Review of a minibinder against the PTS N-acetylglucosamine transporter subunit IIBC

The starting design is a 73-residue helical minibinder that lays its second and third helices against this Lactobacillaceae protein, shown here as what may be a single domain.

Target: MWVNMKRIIIVTHKKLALGLQDSLNFFTNMNDQITAIPAYEHDDNQFPDEIIKKKIVEFKNNNDQIFILTDLLGGSVNQHILKFVDNNTFVITGVNLPLALSILLSPYEYLTLNQVQKVVSEAKEQIILMNTYNSPNSEDDE

Starting design: NKLDKFRRLLERTRRSNDPEELDEIFWEMLRSFFREPNLTDDEARQIIRIIQERQAVARRKLREIEARAAARQ

Co-folded model of the target and the binder:
């Protein structure tokens, strides 16, 4: 299957999406592939459906593969986003920097479901309790 | 040197025409980067640039392989 490119849309409660975009650009300089949409920035509690829908239509018209990355599984952002799932649009919640980096750094213009599952699996492994990382015997062996 | 592993993986990408090998090299580069301890910001950015260069090389190779397979159909 031919796609033009991968697009990342980060949608979060408040400014988390902007912070992730800033950090991703710091490492990769790939701003052109990243759209950051902070939800609920105004006091109206209105989800920005129209802005997101417009971006998805734009990217589908370009034959792009779309990754929508959200913050909380049970949160309203993810609930609103789930309606956009289709064959070329993946929704992944619980976004972290390794997840977004893995998608951006992939050489494939199209990621299969199995490849996306592997991306998710690798990203989860980067949430590490550092107190026990390298399981030190330092109390006993030093 | 921390960058040498990534440079060797880039060179291995340049020599390969096997899609499965190209995929395995990508995942090894990605896992190695995320598991590399004690990176300076400059080292992290340099490794990502090596991965990005690998991305460009592998993309061209994968397109050529797909085009050849389509021509045989």
């Amino acid at each position: 299957m031919w796609v033009n490119m991968k697009r990342i849309i980060i949608v979060t409660h408040k400014k988390l999406a902007l912070g992730l975009q800033d950090s991703l650009n710091f490492f990769t300089n790939m701003n052109d592939q990243i759209t950051a949409i902070p939800a609920y920035e105004h006091d109206d509690n209105q989800f920005p459906d129209e802005i997101i829908k417009k971006k998805i239509v734009e990217f589908k018209n370009n034959n792009d593969q779309i990754f929508i990355l959200t913050d909380l599984l049970g949160g309203s952002v993810n609930q609103h986003i789930l309606k956009f799932v289709d064959n070329n649009t993946f929704v992944i919640t619980g976004v972290n920097l390794p997840l977004a980096l893995s998608i951006l750094l992939s050489p494939y213009e199209y990621l299969t479901l199995n490849q996306v599952q592997k991306v998710v699996s690798e990203a989860k492994e980067q949430i590490i309790l550092m107190n026990t990382y390298n399981s030190p015997n330092s109390e006993d062996d030093e | 040197n921390k960058l040498d592993k990534f440079r060797r993986l880039l060179e291995r990408t340049r020599r390969s025409n096997d899609p499965e090998e190209l995929d395995e090299i990508f995942w090894e580069m990605l896992r190695s980067f995320f598991r590399e301890p004690n990176l300076t910001d400059d080292e992290a950015r340099q490794i990502i640039r090596i991965i990005q260069e690998r991305q460009a090389v592998a993309r061209r190779k994968l397109r050529e392989i797909e085009a050849r397979a389509a021509a045989r159909q």

Binder helix 2 sets F26, W27, L30 and F34 against the target's helical surface around L101, L105 and V119, while its R31 and R35 pair with target glutamates. Helix 3 runs from the target's F26 and F27, past L105, to the loop bearing P107, Y108 and E109. All structures and binding changes described here are computational predictions, not experimental observations.

Mutated positions are always the binder's, and each mutant is built on and compared with the best design so far.

1. L30D+F33Q changes helix 2, where L30 rests on target S102 and F33 grazes target L101. The mutant ranks worse, and no reliable binding pose emerges. Polar side chains, particularly a charged one, probably suit this largely nonpolar surface poorly, though the mutations are not tested separately.

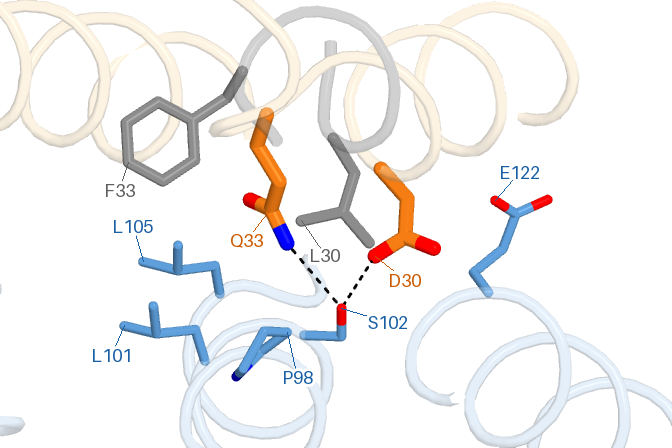
L30D+F33Q near target L101, S102 and L105, with old side chains gray, new ones orange and target residues blue. Throughout, dashed lines are the polar contacts of just the one model drawn; the discussion ignores those that don't recur across predictions.

2. I48Y+I51F alters helix 3, where I48 touches target F27, T28 and L105, and I51 also meets L105. Predicted binding is weaker, and the binder cannot be placed with confidence. One or both rings may be too bulky for the space around L105.

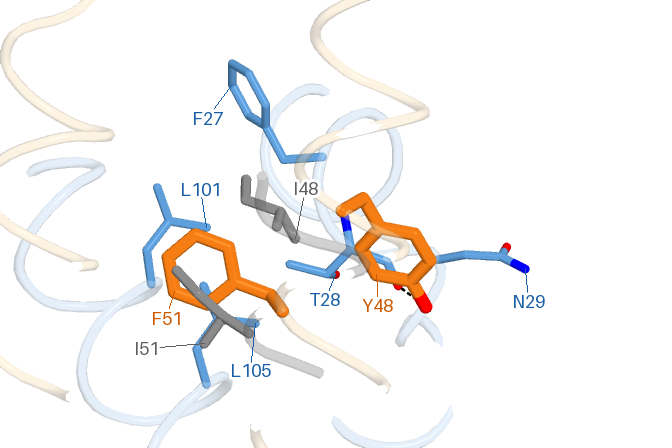
I48Y+I51F with target F27, T28 and L105.

3. Q52K replaces a helix 3 glutamine that hydrogen-bonds to the backbone of target T28. It is predicted to stabilize the complex greatly and is carried forward. Lysine keeps the bond and adds packing against target M30, suggesting that its long stem covers nonpolar surface while its amine serves the backbone. Elsewhere, binder L30 gains target L105, although the salt bridges from binder R35 to target E122 and binder R59 to target E109 are lost.

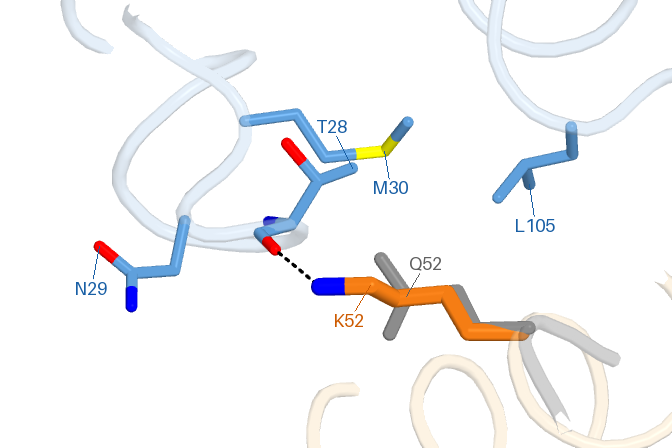
Q52K with target T28, N29 and M30.

4. In F26L+F33Y, the original F26 lies across target L105, S106 and P107, while F33 only brushes target L101. Predicted affinity is much lower. Leucine retains only P107, tyrosine makes little contact, and binder Q55 shifts its backbone hydrogen bond from target S106 to L105. Lost ring coverage at 26 is a plausible cause, but F33Y may contribute.

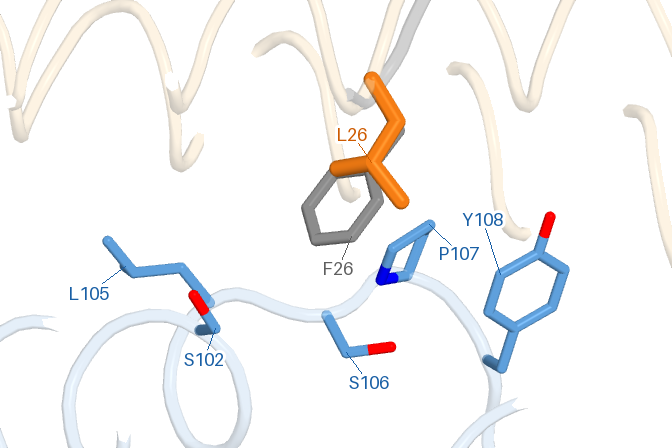
F26L with target L105, S106 and P107.

5. R59S replaces a helix 3 arginine that lies against target E109 and near the like charge of target K6. The mutant ranks far worse. Serine scarcely reaches target P107 and E109, and the distant binder R35 loses its hydrogen bonds to target E125 and Q126. In this background, shortening the side chain may loosen the fit more widely.

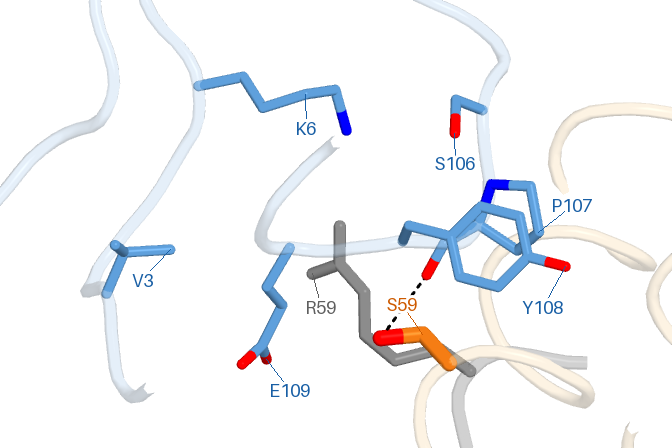
R59S with target K6, P107 and E109.

6. F34M+I48L involves both helices: F34 sits against target P98, L101 and Q126, and I48 against target F27 and T28. The pair is predicted to destabilize the complex substantially. Methionine keeps the same neighbors, but leucine loses T28, and binder L30 and R35 also give up contacts. Side-chain shape may matter at either site, beyond hydrophobicity alone.

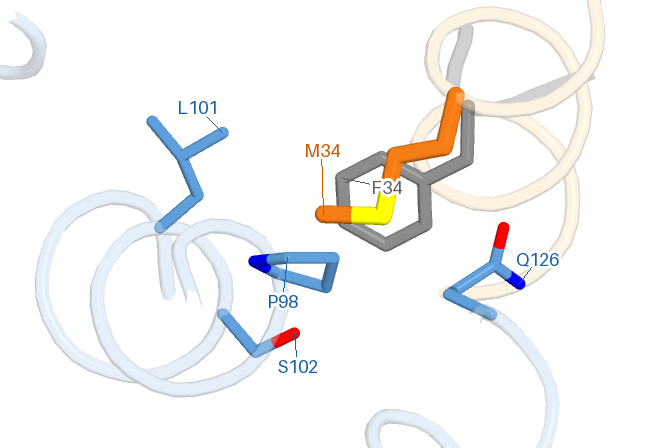
F34M with target P98, L101 and Q126.

7. L30M changes the leucine now touching target S102 and L105. Predicted binding is stronger, and M30 joins K52 in the best design so far. The methionine contacts target L101 and L105, and binder D23 gains packing on target Y108. A longer, flexible nonpolar chain probably fits between the target leucines more readily.

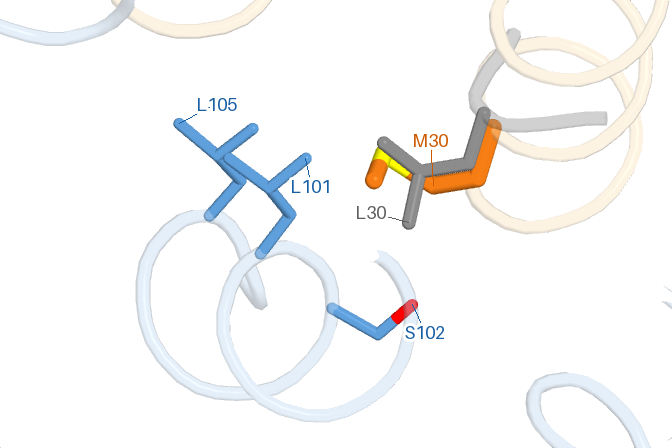
L30M with target L101, S102 and L105.

8. R54Y+R59S replaces R54, which only skims target P107, and R59, which lies against target E109 and near K6. The mutant ranks better, so both mutations are kept. Y54 and S59 each pack on P107, while binder A58 loses that contact. Aromatic rings often sit well on proline, which may explain the gain given that R59S fared badly alone. However, R54Y is never tested singly, and the background now includes L30M.

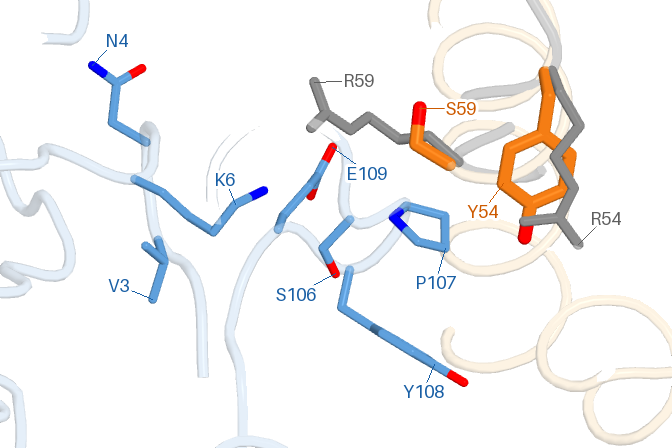
R54Y+R59S with target K6, P107 and E109.

9. Y54D+L62Q changes the tyrosine on target P107 and a helix 3 leucine on target P107 and Y108. Predicted affinity falls. Aspartate makes no lasting contact, and glutamine only grazes Y108. Binder S59 gains a hydrogen bond to target E109 and binder A58 returns to P107, but these apparently cannot replace the lost nonpolar cover.

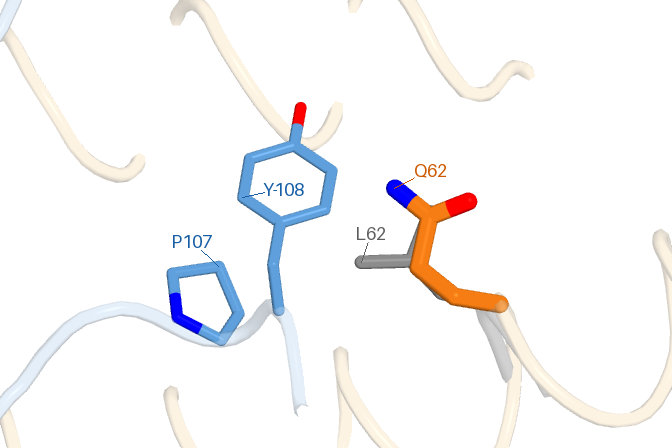
L62Q with target P107 and Y108.

10. N1G changes the binder's first residue, which has no persistent target contact. The ranking is essentially unchanged, and N1 stays. Glycine makes no steady contact either, as expected away from the interface.

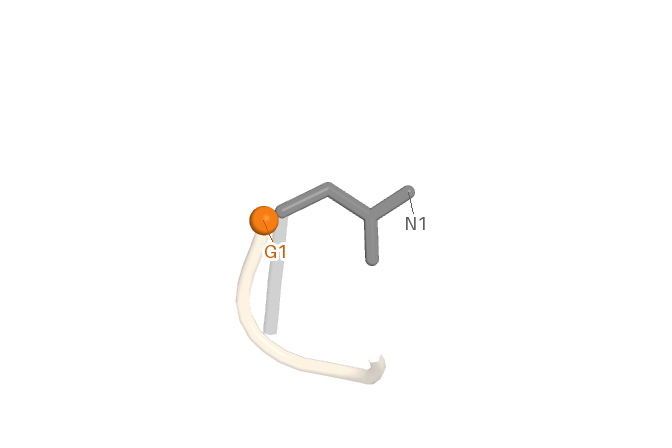
N1G, with no target residue near enough to draw.

11. I51R replaces the isoleucine resting on target L105. Predicted binding is much weaker. Arginine still touches L105, but binder F26 loses target S102 and L105, and binder W27 also loses S102. A long, charged side chain here probably disturbs the neighboring hydrophobic packing.

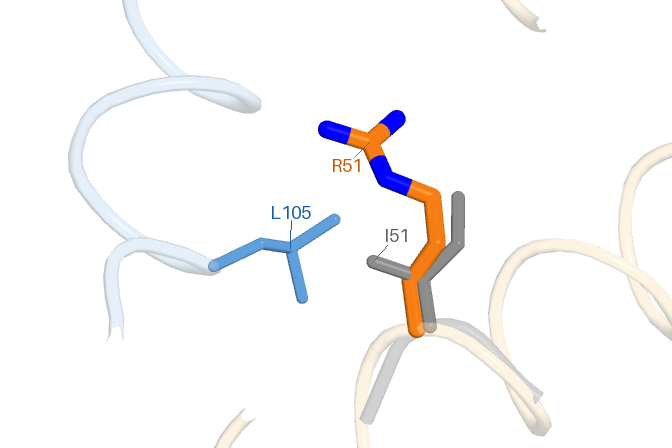
I51R with target L105.

12. F26Y adds a hydroxyl to the ring that spans target S102, L105, S106 and P107. Predicted affinity is about the same, and phenylalanine is retained. Tyrosine preserves the packing on L105 through P107 and hydrogen-bonds to the S102 backbone. That bond may only repay the cost of taking the hydroxyl out of water.

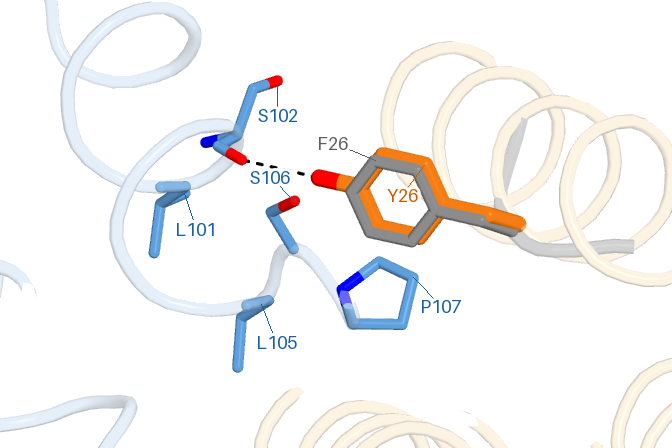
F26Y with target S102, L105, S106 and P107.

13. I48V shortens the isoleucine currently touching target T28 and L105. The mutant ranks about level and is not adopted. Valine holds both contacts and picks up target F27, which binder R45 loses. Branching next to the backbone, shared by isoleucine and valine but not leucine or tyrosine, may suit this site.

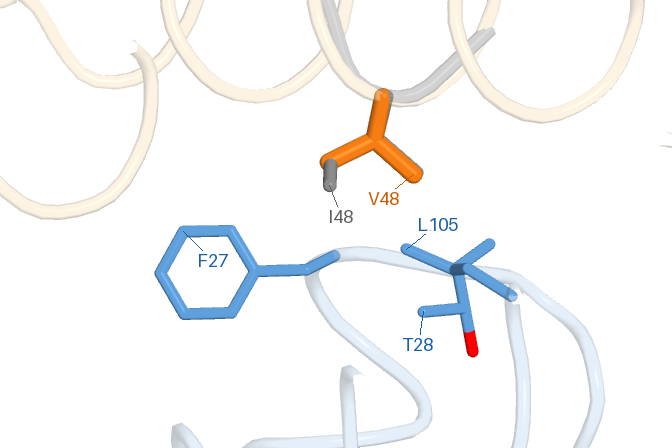
I48V with target F27, T28 and L105.

14. F34I replaces the ring lying against target P98, L101 and Q126. It is predicted to destabilize the complex. Isoleucine keeps P98 and Q126 but misses L101, while binder R35 loses target I128 and binder I48 loses target L105. The broad ring seems to fill this site better than an aliphatic chain, consistent with the mutant containing F34M.

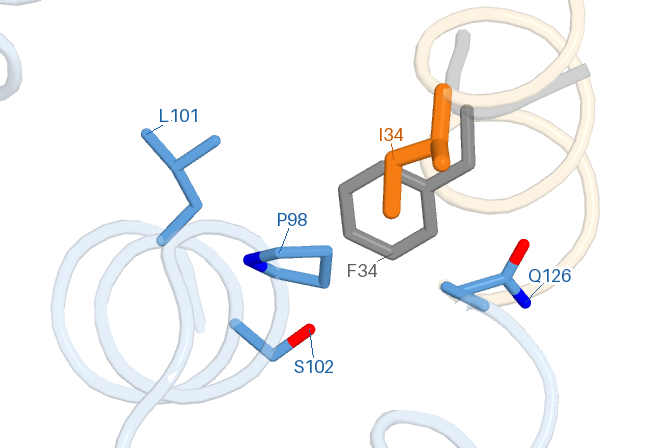
F34I with target P98, L101 and Q126.

15. D41Y+Q55W alters helix 3, where D41 touches target F26, and Q55 lies on target L105 and hydrogen-bonds to the backbone of L104 and S106. Predicted affinity drops sharply. Tyrosine keeps the F26 contact, while tryptophan retains the S106 bond and meets P107 but loses L104 and L105. Binder R35, R45 and I48 also shed contacts. The added bulk may shift the helix, though neither mutation can be singled out.

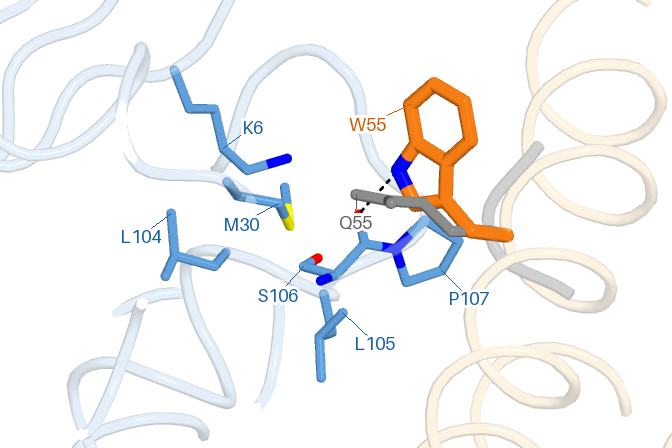
Q55W with target L104, L105, S106 and P107.

16. L62A trims the leucine covering target P107 and Y108. Predicted binding weakens. Alanine has no stable target contact, and binder S59 again hydrogen-bonds to target E109. As with the mutant containing L62Q, that bond seems a poor exchange for leucine's packing.

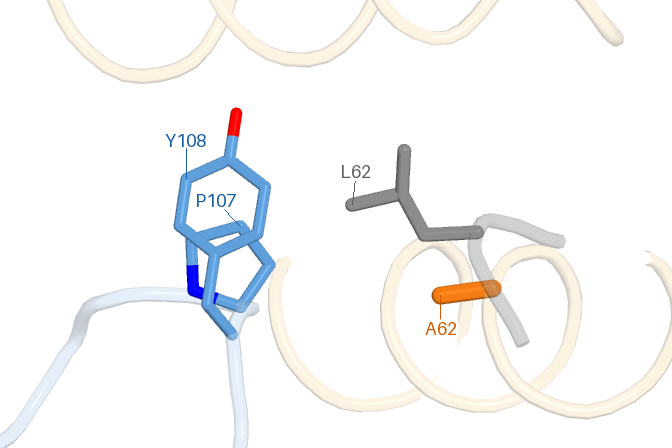
L62A with target P107 and Y108.

The best design overall is mutant 8, carrying L30M+Q52K+R54Y+R59S. It ranks far better than the start, and its interface is predicted with confidence.

Final design: NKLDKFRRLLERTRRSNDPEELDEIFWEMMRSFFREPNLTDDEARQIIRIIKEYQAVASRKLREIEARAAARQ

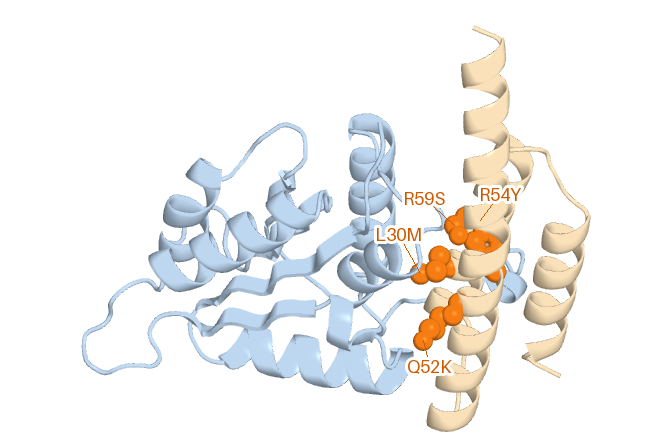
The final complex, with the target pale blue, the binder pale orange and side chains that differ from the start as orange spheres.

The predictions favor close nonpolar packing around target L101 and L105: on the binder, methionine at 30, phenylalanine at 34, phenylalanine or tyrosine at 26, isoleucine or valine at 48, and isoleucine at 51. Target P107 and Y108 are best covered by leucine at binder position 62, with tyrosine at 54 and serine at 59 supported only as a pair. Binder W27, R31 and R35 hold the target surface from K118 to I128, but are never varied.

Among polar contacts, the predictions favor lysine at binder position 52, reaching the target's T28 backbone and M30, and are consistent with keeping glutamine at 55 for the target's L104 and S106 backbone. They argue against charge at 51, losing the ring at 34, trimming 62 and making R59S alone. Paired mutations also caution against aspartate at 30 or 54, leucine at 26, and large rings at 48, 51 or 55. An extra hydrogen bond is not enough by itself: modelled binding improves where nonpolar surface is covered and the neighboring fit is preserved.